# Recognizing an iron-molybdenum cofactor biosynthesis domain with a minibinder

An aspartate sits in a loop just ahead of a target strand, offering its carboxylate to a binder, with exposed backbone and nonpolar side chains nearby. It belongs to a dinitrogenase iron-molybdenum cofactor biosynthesis domain-containing protein from Phycisphaerales. All structures and outcomes here are model predictions rather than experimental findings.

Target sequence: MLLRIAIPTVDGQFSPHFGKCDGLYICEFNPQTRVVVNPRIVTRPAHTKLHDLGHMLLELSVDMVLGGGMNPNTVANLESVGIDCCLGMSGKTPLDVLHNYDHNPDQERSNICPGVQNPNYQCKYDC

Starting binder, 63 residues: SNYSEAEREYLRRMVRAFLRNQKARGGPITPEAFIEWFRAVSPRKYKQLGDPEALAEIFREVQ

Modelled complex:
Amino acid sequence: MLLRIAIPTVDGQFSPHFGKCDGLYICEFNPQTRVVVNPRIVTRPAHTKLHDLGHMLLELSVDMVLGGGMNPNTVANLESVGIDCCLGMSGKTPLDVLHNYDHNPDQERSNICPGVQNPNYQCKYDC
Amino acid sequence: SNYSEAEREYLRRMVRAFLRNQKARGGPITPEAFIEWFRAVSPRKYKQLGDPEALAEIFREVQ
Repeated sequence: MLLRIAIPTVDGQFSPHFGKCDGLYICEFNPQTRVVVNPRIVTRPAHTKLHDLGHMLLELSVDMVLGGGMNPNTVANLESVGIDCCLGMSGKTPLDVLHNYDHNPDQERSNICPGVQNPNYQCKYDC
Repeated sequence: SNYSEAEREYLRRMVRAFLRNQKARGGPITPEAFIEWFRAVSPRKYKQLGDPEALAEIFREVQ
């Protein structure tokens, strides 16, 4: 079974902050064979807001986002449309992040956005 | 079939997401494909909710 995976990037490298990304690394991944298919970066249009980034994920038919931190409201919105968010990821490149996920996909991981603990926190980049 | 209403609604959302994405990519639209997809996308939720007969029932209900 192939899953479509999105990983936020800045200048082609993993962005630990979802809201800061300038692009999305997109691929199809088979978790049984560990084969990565059609890896590509889709550029985020300038001035797109977090809501518009969610619509972009829907248009791309994304099954899962692998991210570091994400605004909790954004997480709730993506999950309400069945886009799974696996947060607390780390790595230099998107491929590193994917391999770290695949090494232990059942691992409990925590959203690293500061707003998780303080709902009044305002991140300059909307994590 | 022992799912709470909240769990049933969550699973219906997952079926709708599966259907949306499978139709877009031309993948199989069967209960078995949904179950495999759900296990792969949400392995921790599958451990909690992964009764194959019950998942197939939810899938057919949404179809």

That aspartate is D63, met by binder N21 and R25 from helix 1 and W37 from helix 2. Helix 1 also runs past target S80 to G82, helix 2 covers M1 and L3, and helix 3 reaches the loop from P105 to E108. Each candidate is compared with the reference, the best design so far. Swaps always name binder residues.

## 1. E36K

E36, in binder helix 2, rests against target M1. With lysine there, computed binding goes down. K36 finds no lasting partner, although binder W37 gains contact with target L3. A flexible, charged tip may be a poor match for methionine.

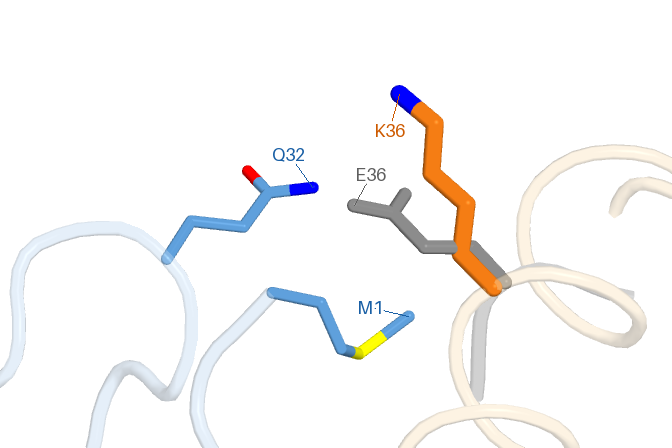
E36K near target M1 and Q32, with the old side chain gray, the new one orange and target residues blue. Throughout, dashed lines are the polar contacts of just the one model drawn; only those that persist from model to model count as bonds in the text.

## 2. R25E

R25, in helix 1, forms a salt bridge with target D63. The predicted effect of glutamate is strongly negative. The binder can no longer be placed reliably, plausibly because the swap replaces an attraction with two opposing carboxylates.

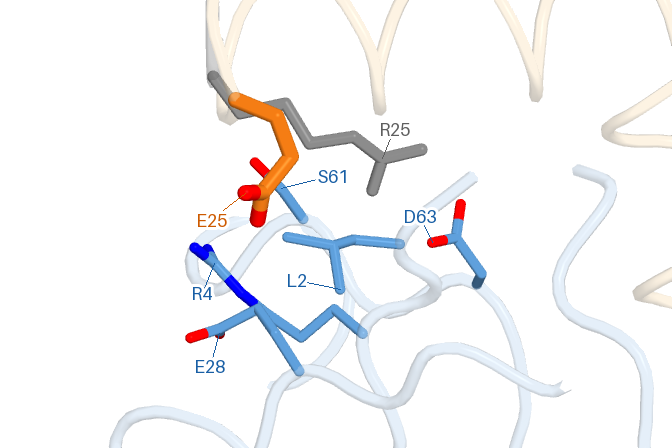
R25E overlaid on the reference pose, near target L2, R4, S61 and D63.

## 3. R25K

Lysine keeps the positive charge with which R25 pairs with target D63. The candidate scores far below the reference, and its position on the target is uncertain. Charge alone appears insufficient: arginine reaches farther, and its flat guanidinium group can donate hydrogen bonds in more directions.

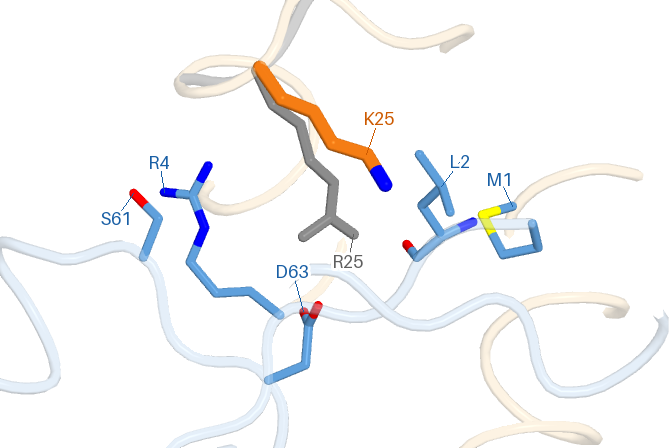
R25K overlaid on the reference pose, near target L2, R4, S61 and D63.

## 4. N21H

N21, in helix 1, touches target S61 and hydrogen-bonds to D63 and the V62 backbone. The histidine variant is a much poorer predicted binder. The binder shifts, bringing H21 against target S80 and breaking the R25 bridge to D63, along with contacts to L58 and M1. The ring probably cannot reproduce the small amide's bonding geometry.

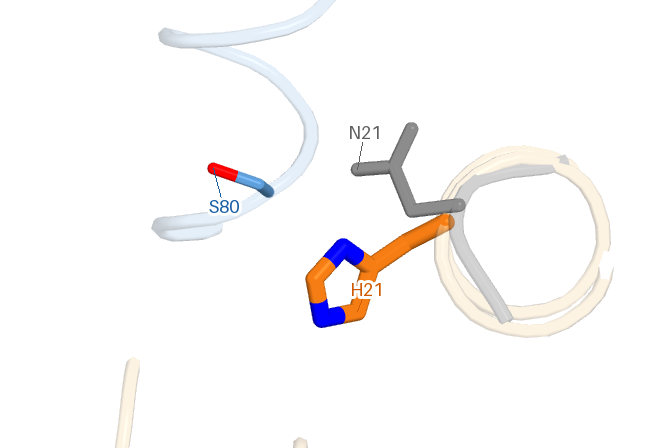
N21H and target S80, with the old binder superimposed on the new pose.

## 5. N2S and R25K

Binder N2 lies in a loop without a regular target partner, while R25 bridges to target D63. Computed binding falls sharply, and no dependable pose emerges. R25K does this alone, so little can be learned about S2.

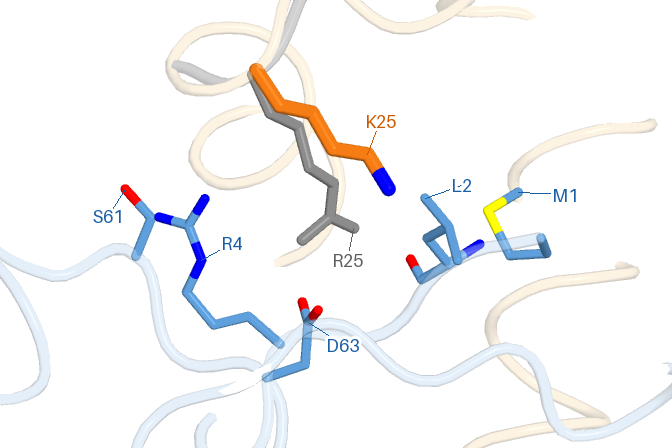
R25K overlaid on the reference pose, beside target M1, L2, R4 and D63.

## 6. R13Q and R25Q

Two helix 1 arginines become glutamine: R13, which leans on target S80, and R25, the partner of D63. This candidate scores well below the reference and has no convincing placement. Losing the salt bridge is the likely cause, though R13Q may contribute.

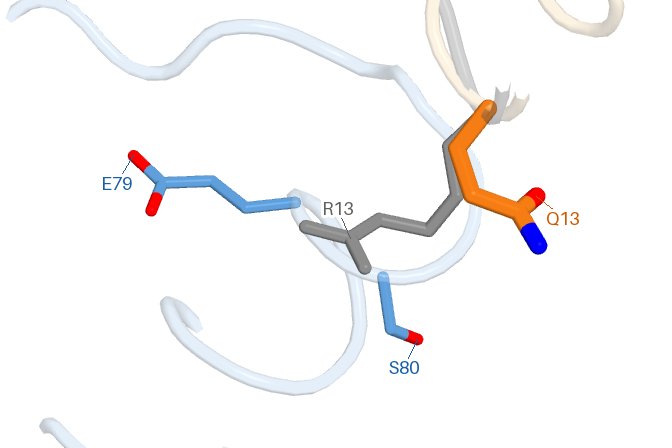
R13Q overlaid on the reference pose, near target E79 and S80.

## 7. E36I

Isoleucine replaces the glutamate lying against target M1. The predicted effect is positive, and this candidate becomes the reference. I36 keeps the M1 contact, while binder R25 adds a hydrogen bond to the target's S61 backbone. A hydrocarbon side chain plausibly suits methionine better than either glutamate or lysine does.

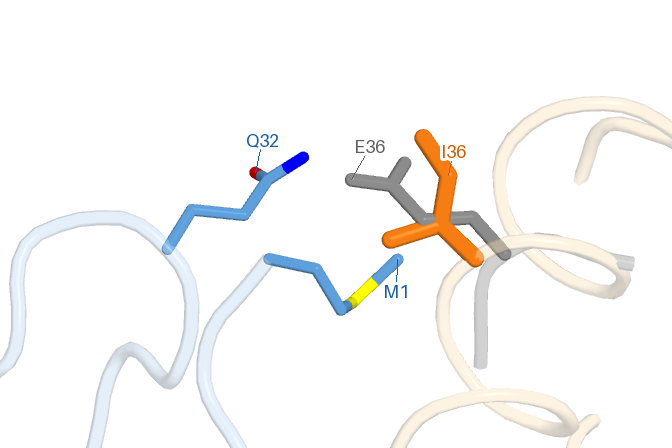
E36I beside target M1 and Q32.

## 8. R13Q and P43D

R13 touches target S80, and P43, in helix 3, sits against P105 and D106. Together the swaps give a poorer predicted binder. Q13 only grazes S80, and D43 puts negative charge near D106. Binder W37, V41 and S42 also lose contacts with target D63, L3 and D84, respectively. Repulsion is a reasonable suspect, but neither swap is isolated.

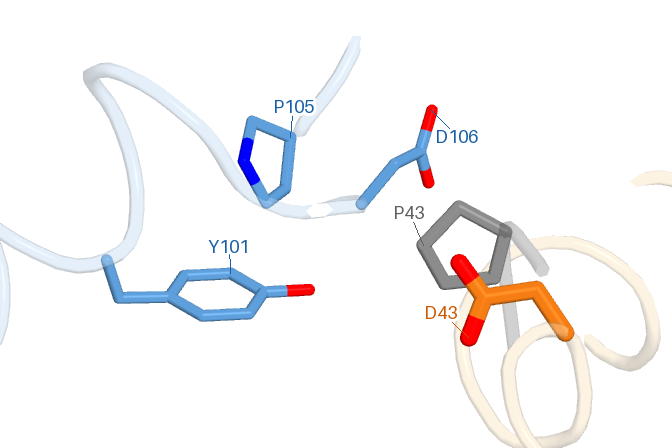
P43D near target Y101, P105 and D106.

## 9. R25L

R25 now engages both target D63 and the S61 backbone. With leucine, computed binding drops steeply. No trustworthy pose remains, consistent with a nonpolar side chain being unable to supply either interaction.

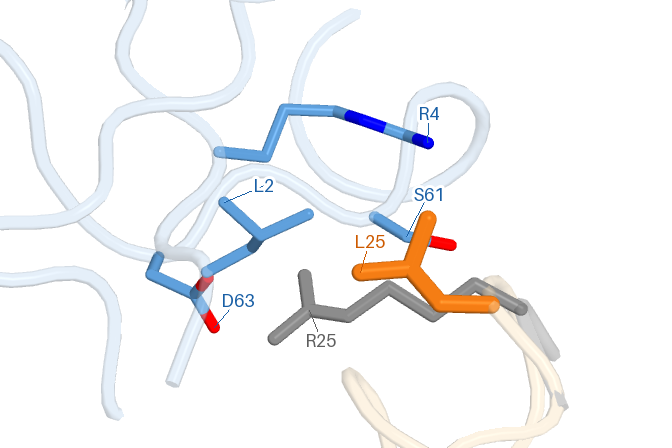
R25L overlaid on the reference pose, near target L2, R4, S61 and D63.

## 10. K47R

K47, in helix 3, bridges to target D106 in the starting design but has no persistent partner in the reference. The arginine candidate scores about level and is not kept. R47 does form a salt bridge with D106, perhaps too exposed to water to yield much net benefit.

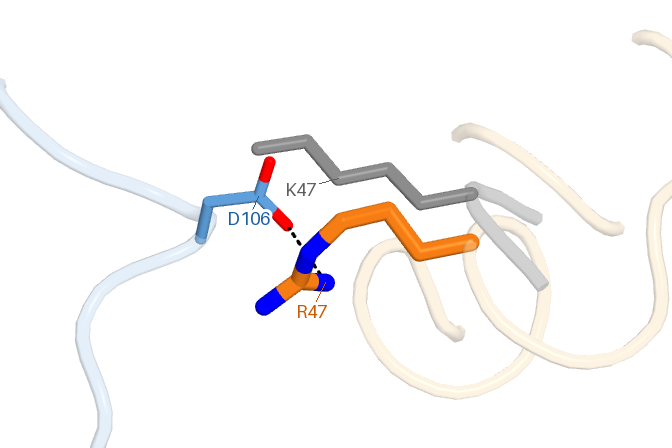
K47R and target D106.

## 11. R20F and A40F

R20, in helix 1, touches target L58 and hydrogen-bonds to the V81 backbone. A40, in helix 2, touches L3 and P31, and its backbone bonds to Y101. With phenylalanine at both, computed binding is essentially unchanged, so the reference stands.

F40 keeps those contacts and extends to target I5, F29 and M64, but F20 disengages and binder R13, V41 and R44 each lose packing. Gains and losses may cancel, though the separate effects are unknown.

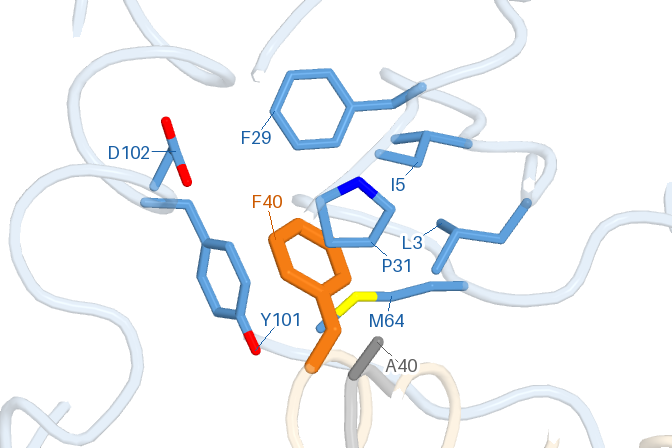
A40F among target L3, I5, F29, P31, M64 and Y101.

## 12. R25K

Lysine again replaces the arginine that holds target D63 and the S61 backbone, this time with I36 present. The candidate scores far below the reference. K25 does bridge to D63, but its backbone partner becomes target L2. Even with the charge pair intact, arginine's particular geometry seems to matter.

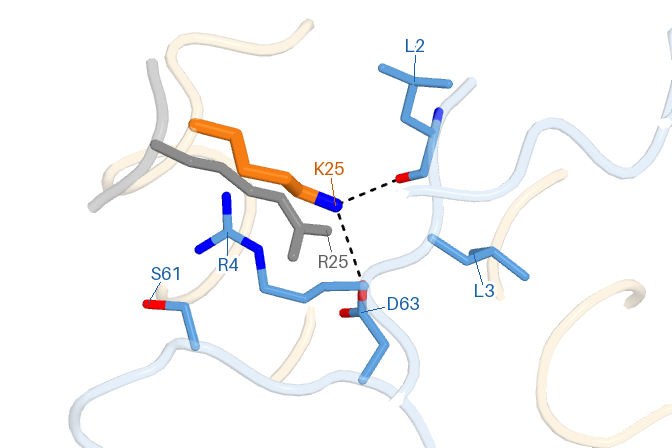
R25K near target L2, R4, S61 and D63.

## 13. P28E and K47R

P28, in a binder loop, just brushes target M1, and K47 has no stable contact. The pair makes a better predicted binder and becomes the reference. R47 bridges to target D106, while E28 has no consistent target partner. Since K47R alone is neutral, the gain presumably involves P28E, singly or in combination, but the contacts do not explain how.

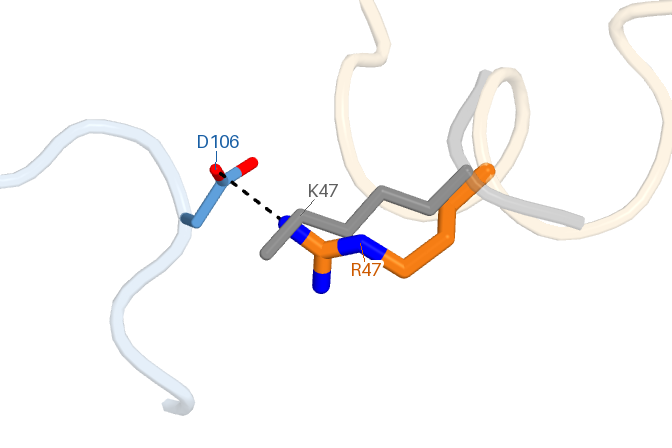
K47R facing target D106.

## 14. M14K

M14, in helix 1, lies against target G82. Computed binding goes up with lysine, which is carried forward. K14 hydrogen-bonds to the G82 backbone and bridges to D84, and binder N21 gains a bond to the S61 backbone. The amine probably satisfies polar groups that methionine could not.

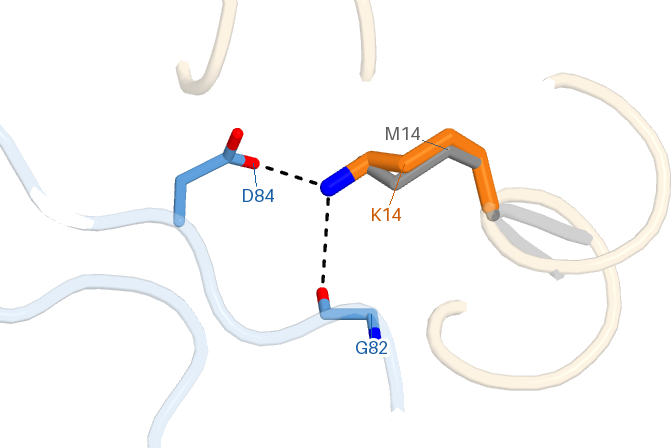
M14K beside target G82 and D84.

## 15. R20Y and R25Y

Tyrosines replace R20, which meets target L58 and V81, and R25, which pairs with D63. The predicted effect is heavily negative, leaving the docking unresolved. Every earlier replacement of R25 fares similarly, so that swap may suffice to explain it.

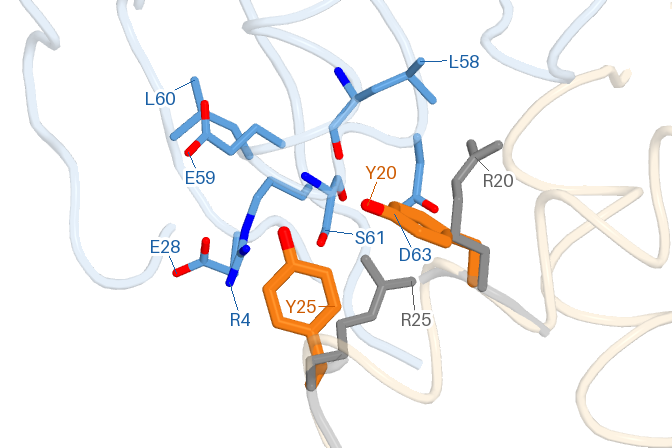
R20Y and R25Y overlaid on the reference pose, near target R4, L58, S61 and D63.

## 16. K14M and Y46W

K14 engages target G82 and D84, whereas Y46, in helix 3, has no sustained target contact. The candidate scores below the reference. M14 merely rests on G82, the N21 bond to the S61 backbone disappears, and W46 finds no partner. Undoing M14K likely accounts for the decline, although a cost from W46 cannot be excluded.

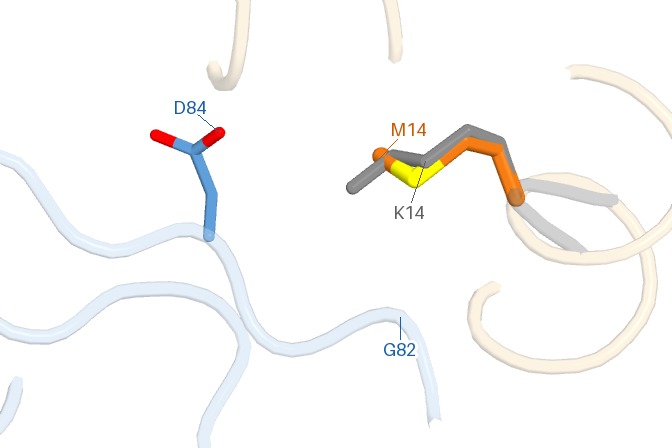
K14M near target G82 and D84.

## 17. K14R

Arginine replaces the lysine that links target D84 and the G82 backbone. Computed binding goes down. R14 keeps the backbone hydrogen bond but loses the salt bridge, suggesting that lysine's compact tip is better placed to serve both partners.

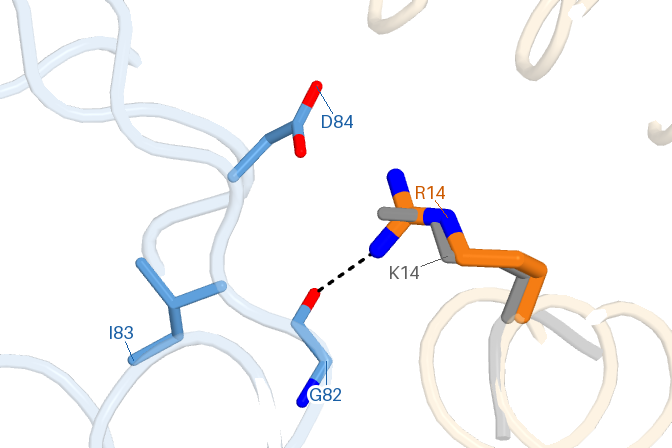
K14R near target G82, I83 and D84.

## 18. R13H and K14Y

R13 contacts target S80, and K14 bonds to G82 and D84. The double swap is a far poorer predicted binder. H13 adds a bond to the S80 backbone, Y14 touches G82 and hydrogen-bonds to D84, and binder K45 bridges to E79 and D84. However, the K14 salt bridge is gone, as are contacts from binder N21, A40 and R44 to target S61, Y101 and E108. These losses may outweigh the gains, but the swaps cannot be judged separately.

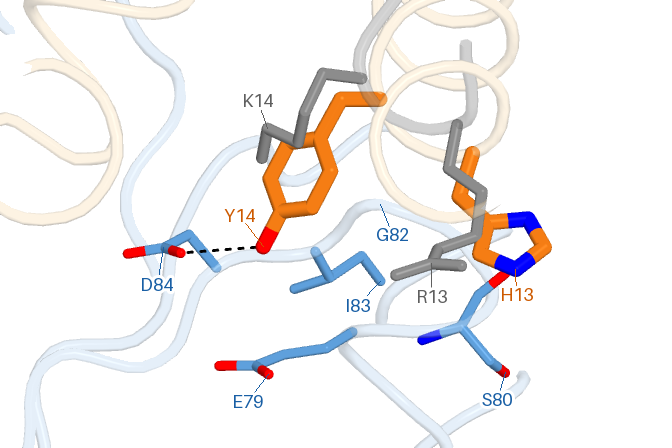
R13H and K14Y near target E79, S80, G82 and D84.

## The resulting design

Candidate 14 is the best overall, carrying M14K, P28E, E36I and K47R. It is a far better predicted binder than the start, with a confidently modelled interface.

Final sequence: SNYSEAEREYLRRKVRAFLRNQKARGGEITPEAFIIWFRAVSPRKYRQLGDPEALAEIFREVQ

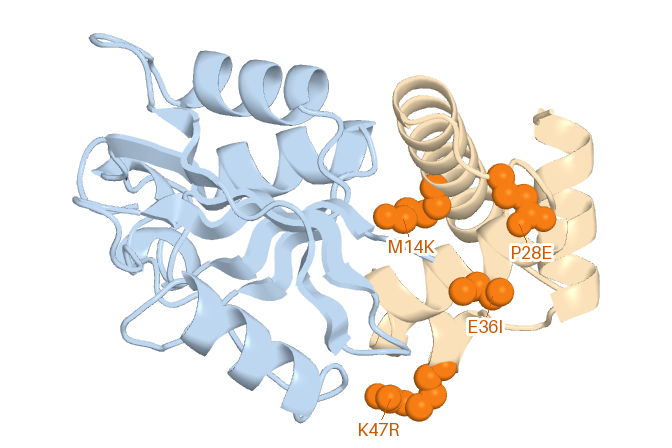
The final complex, with the target pale blue, the binder pale orange and side chains that differ from the start as orange spheres.

## What this target wants

The predictions favor a precise polar network around target D63: arginine at binder position 25 and asparagine at 21, with W37 alongside. They favor lysine at 14, spanning the G82 backbone and D84, and nonpolar isoleucine at 36 against M1. The acidic loop bearing D106 and E108 accommodates binder R44 and R47, though R47 shows a benefit only together with E28. Position 40 has room for a ring in the model, without a demonstrated gain.

The predictions argue against replacing R25, putting histidine at 21 or a charge at 36, and, less certainly, placing an acid near D106. Lysine and arginine are not interchangeable here: position 25 prefers arginine and position 14 prefers lysine, so each salt bridge appears to need the right shape as well as the right charge.